A minibinder and its variants against a Snodgrassella pyrophosphokinase

The starting design is an 88-residue helical minibinder modelled against 2-amino-4-hydroxy-6-hydroxymethyldihydropteridine pyrophosphokinase from Snodgrassella. None of these binders was made or assayed, so all structures and binding effects are predictions.

Target sequence: MNTMTAVIALGANLNNPRQQVEAAMAALNQLTGVRVKAISPLYKTKPVGLTEQPDFVNAVVLVHTTLSALELLRALLKLEEQLGRVRDVPNGPRVIDLDLIDYHHQIFNDTDLVLPHPRAHERAFVMTPLAAIAPYYVIGTHGSASTLAAKLLKAQPDAVTIIADGQD

Starting design: SYRLTPKEKKQALAQIQAMLNLVEELRDEVRKKDLSGALKAYFLRQADEIEALLKQARSLAKQRKDIKAIMNEISTKMNATFEYFAEQ

Predicted structure:
């Protein structure tokens, strides 16, 4: 049975976003054919754009899966709906966002699936949590998580802030 | 058999080079880290095996041959090796 490694990013900024992210991690581990292998710390990040919105709580998990990349993507979309995701506008309020970042270092350029996620290497709220649990994980042609996270934080040192205590 | 397009070839060679660079980084980190001799030997052997597969994949990609199977094997071995190293 072939087991693939995938990188999944989680984000929430409404309705106790910390609890939403933690609940989503637990739900991911309950999916058939998915096992969570590593969980990053939680990070607080500012929303994209110039509007006043609540800060996000972000995290990254590594999973092992027997699902194909497309099956995994569809399972994540279904889980978002089950957890209360509303079809959103960009930068709008969300209960939870689950993004497939990478699938076993495979490159997909299909209408239904583009992997690695095309903007992940530019996002400190993805690269910093990923670097915390998998510093050597390579994103496409862009480099390792640790190198990318360091570059992003050098450019914007306050891009993310670790939430040191999962109790709150 | 399946052939890579010129665009796919270019993309594959860039990815393989990024992975080769990372294998060198792994070797440097293994030598620097306070590990037992047995663990150092294990990780350096994994690096050698991954590098050999990457060089084979590079040769196939230069010929525009199908590399999906060997790249999957490389990814499996890299993921397992780096995950285990991060736990040390």
């Amino acid at each position: 049975m072939n087991t693939m490694t995938a990188v999944i990013a989680l984000g929430a900024n409404l309705n106790n976003p910390r609890q939403q992210v933690e609940a989503a991690m637990a739900a991911l581990n309950q999916l058939t054919g998915v096992r969570v292998k590593a969980i990053s710390p939680l990070y607080k990040t500012k929303p994209v754009g110039l509007t006043e919105q609540p800060d996000f709580v972000n995290a990254v998990v590594l999973v092992h899966t027997t699902l194909s990349a497309l099956e995994l993507l569809r399972a994540l979309l279904k889980l978002e709906e089950q957890l209360g995701r509303v079809r959103d506008v960009p930068n709008g309020p969300r209960v939870i966002d689950l993004d497939l970042i990478d699938y076993h270092h495979q490159i997909f350029n299909d209408t239904d699936l583009v992997l690695p996620h095309p903007r992940a290497h530019e996002r400190a709220f993805v690269m910093t949590p990923l670097a915390a649990i998998a510093p050597y994980y390579v994103i496409g042609t862009h480099g390792s998580a640790s190198t990318l996270a360091a570059k992003l934080l050098k450019a914007q040192p306050d891009a993310v802030t670790i939430i040191a205590d999962g109790q709150d | 058999s399946y052939r890579l397009t010129p665009k796919e070839k270019k993309q594959a060679l860039a990815q393989i080079q990024a992975m080769l660079n990372l294998v060198e980084e792994l070797r440097d980190e293994v030598r620097k880290k306070d590990l037992s001799g047995a663990l150092k030997a294990y990780f350096l052997r994994q690096a050698d095996e991954i590098e050999a597969l990457l060089k084979q994949a590079r040769s196939l990609a230069k010929q525009r041959k199908d590399i999906k199977a060997i790249m999957n094997e490389i990814s499996t071995k890299m993921n397992a090796t780096f995950e285990y190293f991060a736990e040390q």

The binder lays helices 1 and 3 mainly across two target loops. Its Gln11, Gln15, Met19, Asn72, Ser75 and Thr76 meet the loop running from His104 to Ile107. On the other loop, target Tyr136 is surrounded by binder Leu22, Glu25, Glu29, Phe82 and Phe85. Each mutant is compared with the baseline, the best design so far, and every change is in the binder.

What does p.Asn72Asp do on helix 3?

Result: It is predicted to be deleterious. Binder Asn72 hydrogen-bonds to target Gln106 and, through its backbone, to target His104, whereas the mutant cannot be placed reliably on the target. Aspartate is about the same size, so its charge or its lack of an amide donor may be responsible.

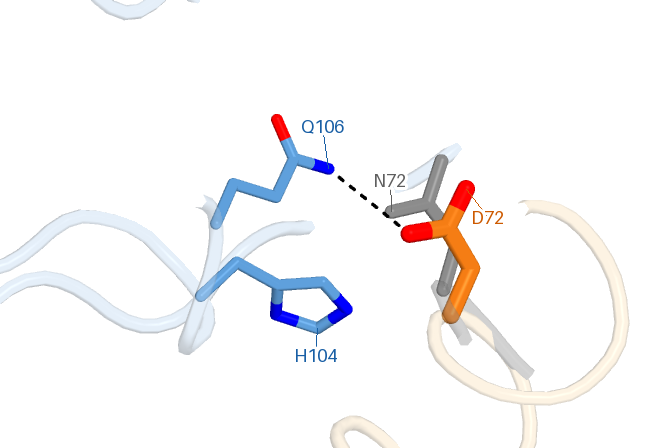
p.Asn72Asp, with the old side chain in gray, the new one in orange, and target His104 and Gln106 in blue. In every panel, a dashed line is a polar contact in that particular model; the text follows the consensus of the predictions, so the two can differ.

How do p.Leu26Phe and p.Ala86Met fare together?

Result: The pair is predicted to be strongly beneficial and becomes the baseline. Neither original residue touches the target consistently. Now Phe26 on helix 1 rests against target Tyr136, and Met86 on helix 3 reaches target Pro135. The larger side chains probably extend the hydrophobic interface, though neither can be credited alone.

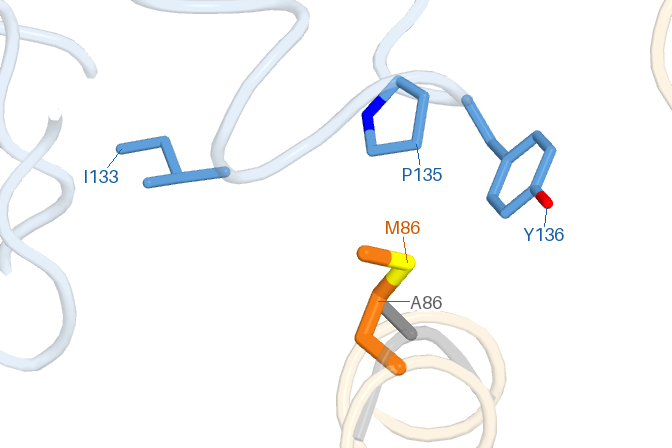
p.Ala86Met beside target Ile133, Pro135 and Tyr136.

What happens when p.Met86Phe puts a ring at position 86?

Result: The prediction is deleterious, and methionine stays. Phe86 keeps the contact with target Pro135 and adds Ile133, but binder Phe26 and Glu29 come away from target Tyr136. A rigid ring may fit here only at the expense of neighboring contacts.

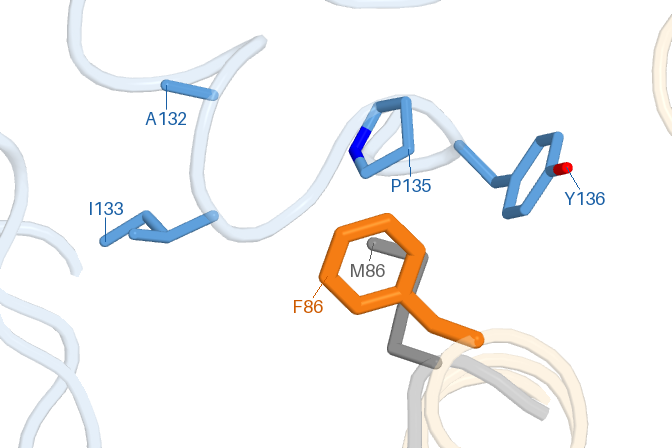
p.Met86Phe with target Ala132, Ile133, Pro135 and Tyr136.

What is the effect of p.Phe82Ile, one turn earlier?

Result: This change is predicted to be deleterious. Either side chain touches target Tyr136, but with isoleucine, binder Phe26 no longer does. The broad phenylalanine ring may better support the cluster around that tyrosine.

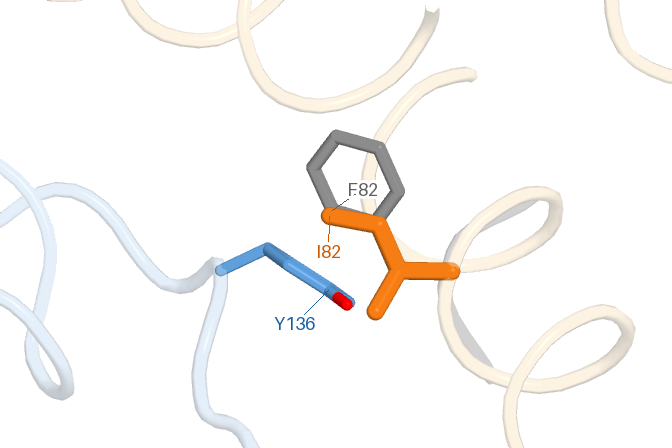
p.Phe82Ile next to target Tyr136.

How does p.Asn72Met compare with the baseline?

Result: It is predicted to be beneficial and is carried forward. The asparagine's hydrogen bond to target Gln106 gives way to packing against target Met4, His104 and Gln106, and nearby hydrogen bonds rearrange. Together with the aspartate mutant, this suggests that a long nonpolar side chain suits the site better than a short polar one.

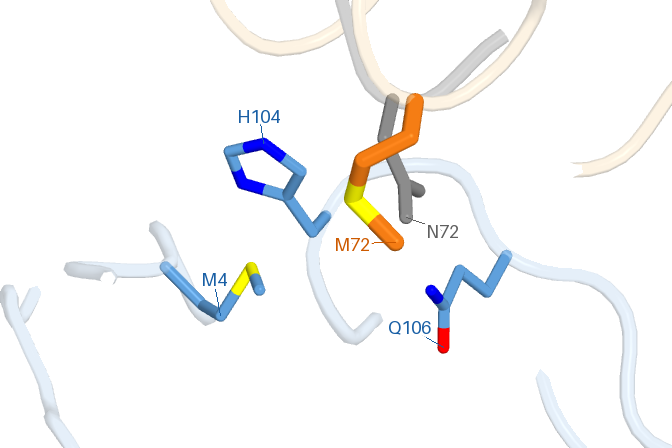
p.Asn72Met among target Met4, His104 and Gln106.

What follows from p.Gln11Thr on helix 1?

Result: A beneficial effect is predicted, and Thr11 joins the baseline. Gln11 lies against target Ile107, while the shorter threonine only grazes target Ile107 and Thr141. Binder Met72 also loses touch with target Gln106. The contacts do not explain the gain.

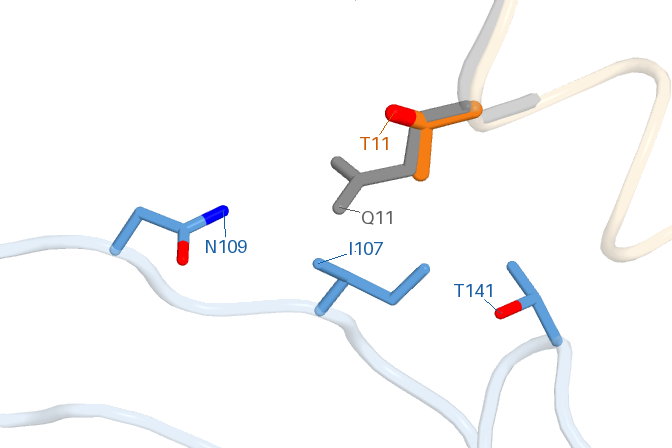
p.Gln11Thr near target Ile107, Asn109 and Thr141.

What does p.Asn79Tyr do on helix 3?

Result: It is predicted to be strongly deleterious. Binder Asn79 sits against target Thr5 and hydrogen-bonds to target His104 and His105. With tyrosine, no dependable binding arrangement emerges. The bulky ring probably cannot reproduce the small amide's close polar fit.

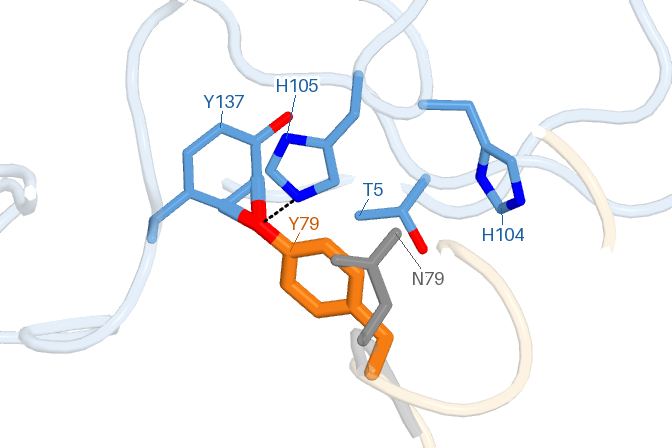
p.Asn79Tyr with target Thr5, His104, His105 and Tyr137.

What comes of combining p.Gln15Ile and p.Met86Val?

Result: The combination is predicted to be strongly deleterious. On helix 1, Ile15 still touches target Ile107 but lacks glutamine's hydrogen bond to the target His105 backbone and its contact with Gly140. Val86, like methionine in this baseline, touches target Pro135 and Tyr136. Binder Met19 and Phe26 lose target Val138 and Tyr136, respectively. The missing hydrogen bond is a plausible cause, but the two changes are not separated.

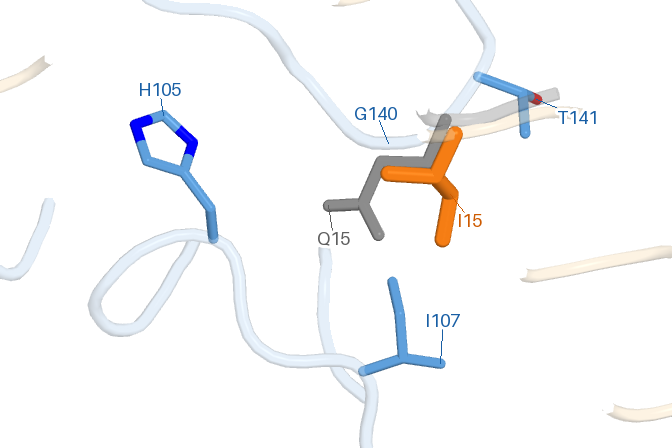
p.Gln15Ile beside target His105, Ile107, Gly140 and Thr141.

How does p.Gln15Phe fare on its own?

Result: The predicted effect is strongly deleterious. The ring lies against target His105 and Gly140, but the backbone hydrogen bond and the Ile107 contact are gone. Binder Ala18 and Met19 also part from target Thr141 and Val138, respectively. Both hydrophobic replacements fit the idea that glutamine's amide anchors this stretch of helix 1.

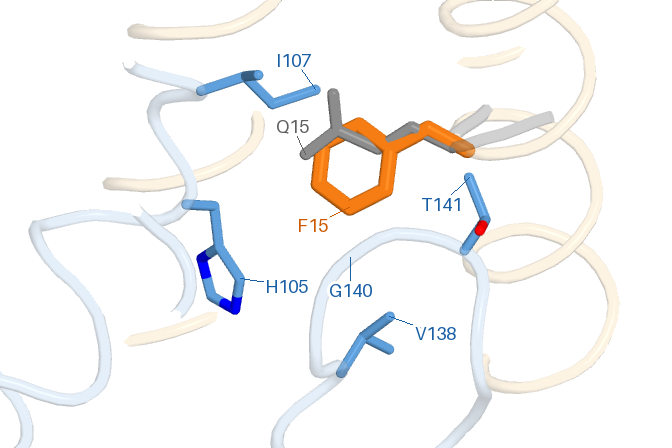
p.Gln15Phe with target His105, Ile107, Val138, Gly140 and Thr141.

What happens with p.Glu25Arg and p.Asn79Gln together?

Result: This mutant is predicted to be strongly deleterious. In the baseline, Glu25 on helix 1 brushes target Ser144, Ser146 and Thr147, while Asn79 bonds to target His104 and His105. The mutant has no reliable placement. The charge reversal, the longer amide or both could be responsible.

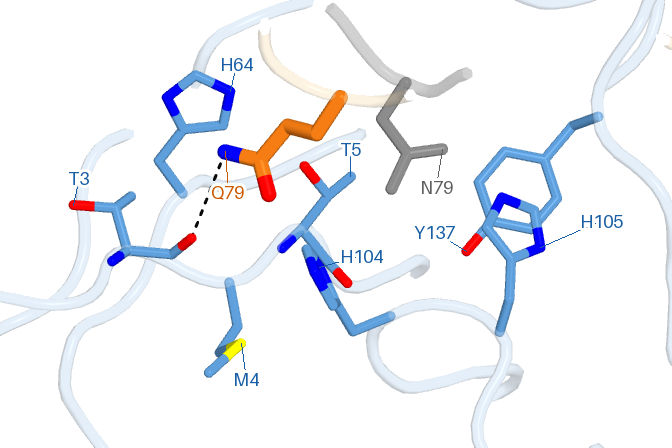
p.Asn79Gln amid target residues including Thr5, His64, His104 and His105.

What is the effect of p.Ala18Lys on helix 1?

Result: A strongly deleterious effect is predicted. Lysine touches target Thr141 just as alanine does, while binder Phe26 loses target Tyr136. A long, charged side chain so near the target loop may shift the helix without gaining a partner.

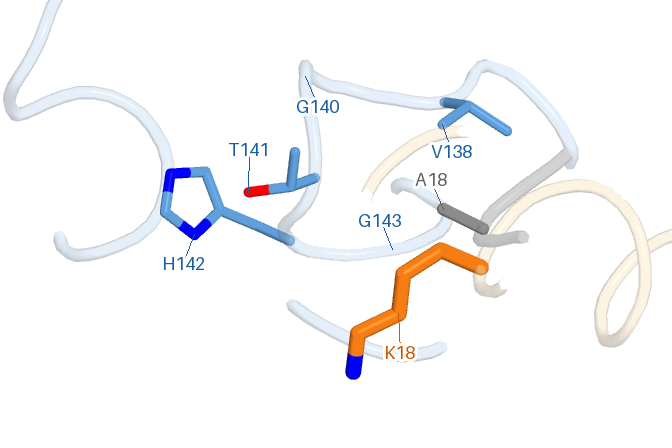
p.Ala18Lys beside target Val138 and Gly140 through Gly143.

How does the design respond to p.Ser75Leu on helix 3?

Result: The change is predicted to be strongly deleterious. Binder Ser75 nestles against target His104 and His105 and hydrogen-bonds to the His104 backbone. With leucine, the complex cannot be modelled with confidence. Leucine has no hydroxyl and is probably too large for this close approach.

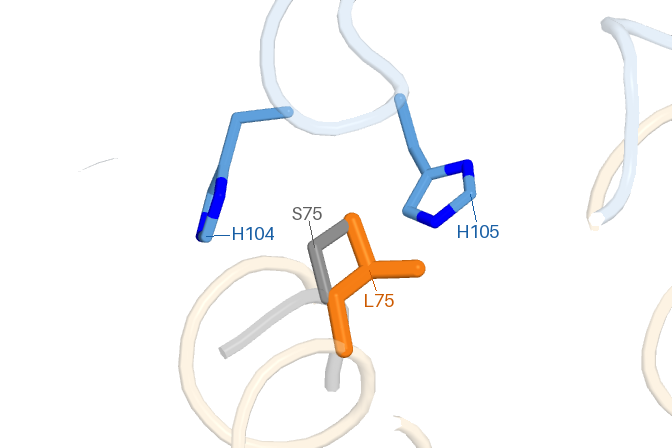
p.Ser75Leu next to target His104 and His105.

What does p.Leu22Arg do on helix 1?

Result: It is predicted to be strongly deleterious. Arginine retains leucine's contacts with target Tyr136 and Val138, reaches target Ser144 and hydrogen-bonds to target Ser146, so the contacts alone do not explain the outcome. Fitting a large charged group beside a hydrophobic patch may cost more than the new bond returns.

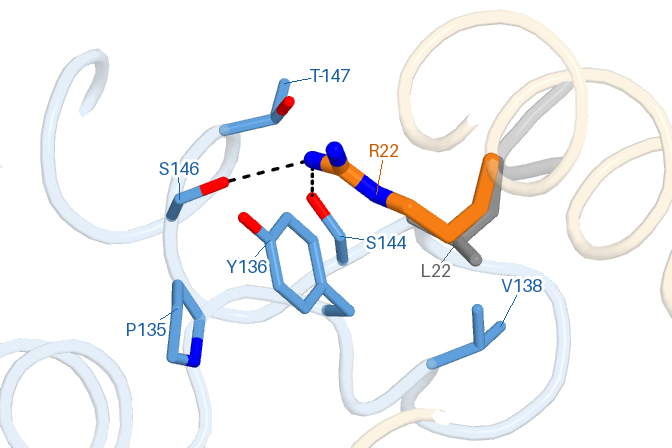
p.Leu22Arg with target residues including Tyr136, Val138, Ser144 and Ser146.

How do p.Ala18Gly and p.Ser75Glu fare as a pair?

Result: Together they are predicted to be strongly deleterious. In the baseline, binder Ala18 meets target Thr141 and binder Ser75 bonds to target His104, but the mutant's position on the target is uncertain. Glycine may loosen helix 1, and glutamate may crowd the serine's site. Their separate effects are unknown.

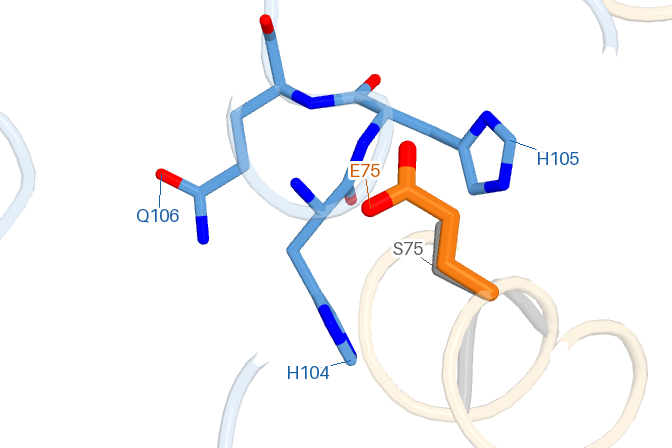
p.Ser75Glu, with the mutant laid onto the baseline's pose, near target His104, His105 and Gln106.

What follows from p.Ala18His?

Result: The prediction is strongly deleterious. Alanine touches only target Thr141, whereas histidine also bonds to that residue's backbone and reaches target His142 and Gly143. These added contacts do not account for the decline. As with lysine, extra bulk may keep the helix from sitting comfortably.

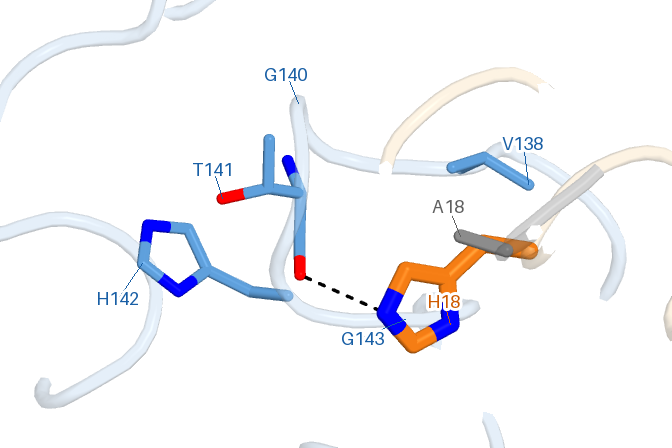
p.Ala18His alongside target Val138 and Gly140 through Gly143.

What happens when p.Met78Arg accompanies p.Asn79His on helix 3?

Result: This pair is predicted to be strongly deleterious. Binder Met78 only skims target Val138, while Asn79 engages target Thr5, His104 and His105. The mutant yields no trustworthy model of the complex. Every mutant that replaces Asn79 behaves this way, which points toward that position, although the new charge at 78 may contribute.

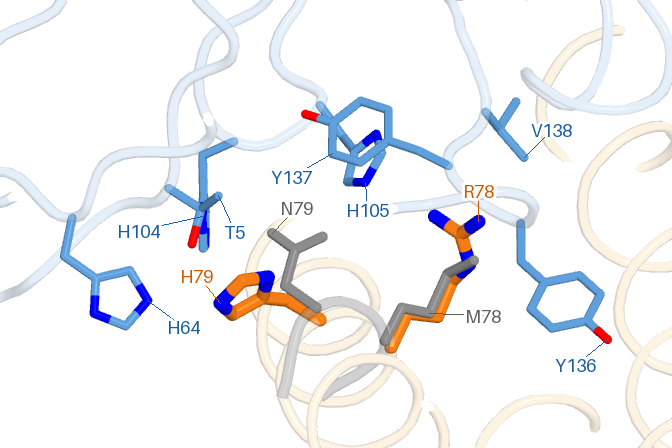
p.Asn79His and p.Met78Arg with target residues including Thr5, His104, His105 and Val138.

How does p.Leu22Ala compare with the baseline?

Result: It is predicted to be beneficial and is kept. Leucine presses against target Tyr136 and Val138, whereas alanine makes only glancing contact with these and target Ser144. Binder Ala18 also loses target Thr141. The contacts offer no direct explanation, but the contrast with arginine suggests that less bulk here lets helix 1 settle better.

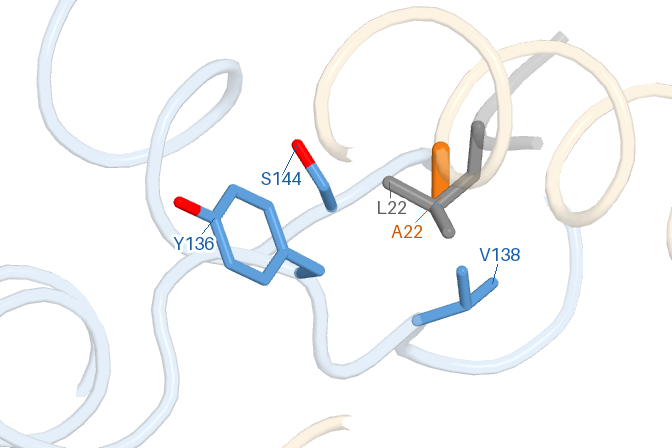
p.Leu22Ala near target Tyr136, Val138 and Ser144.

The best design overall carries p.Gln11Thr, p.Leu22Ala, p.Leu26Phe, p.Asn72Met and p.Ala86Met, a set predicted to be strongly beneficial relative to the start.

Final design: SYRLTPKEKKTALAQIQAMLNAVEEFRDEVRKKDLSGALKAYFLRQADEIEALLKQARSLAKQRKDIKAIMMEISTKMNATFEYFMEQ

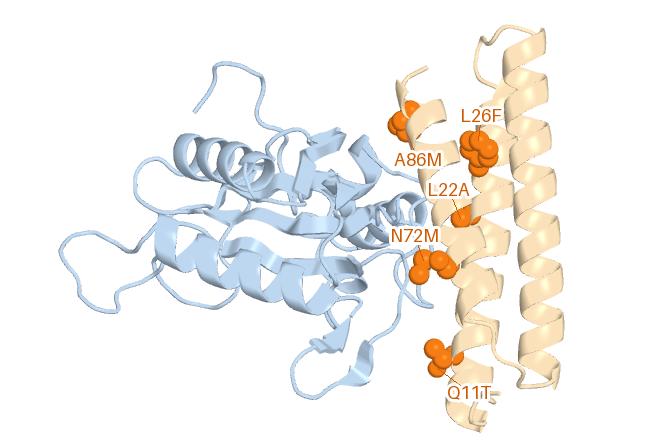
The final complex, with the target in pale blue, the binder in pale orange, and side chains that differ from the start as orange spheres.

What does this target want from a binder? At target His104 and His105, the predictions favor closely fitted polar side chains: binder Gln15 and Ser75 bond to the loop's backbone, and Thr76 and Asn79 bond to His104. Beside them, a flexible nonpolar methionine at binder position 72 reaches target Met4.

Around target Pro135 and Tyr136, they favor a hydrophobic cluster of binder Phe26, Phe82, Phe85 and Met86, with Glu29 alongside. Binder Met19 spans the two loops by touching target His105 and Val138. In the final model, binder Glu25 also hydrogen-bonds to target Ser144, Ser146 and Thr147, and binder Glu83 to target His64, though no mutant isolates their value.

Elsewhere on the binder, the predictions favor small residues: alanine at 18 and 22, and threonine at 11. They disfavor bulk at 18, arginine at 22, aspartate at 72, isoleucine at 82, phenylalanine at 86, and giving up the hydrogen-bonding residues at 15, 75 and 79. A side chain that merely touches more of this target is not necessarily predicted to bind it better.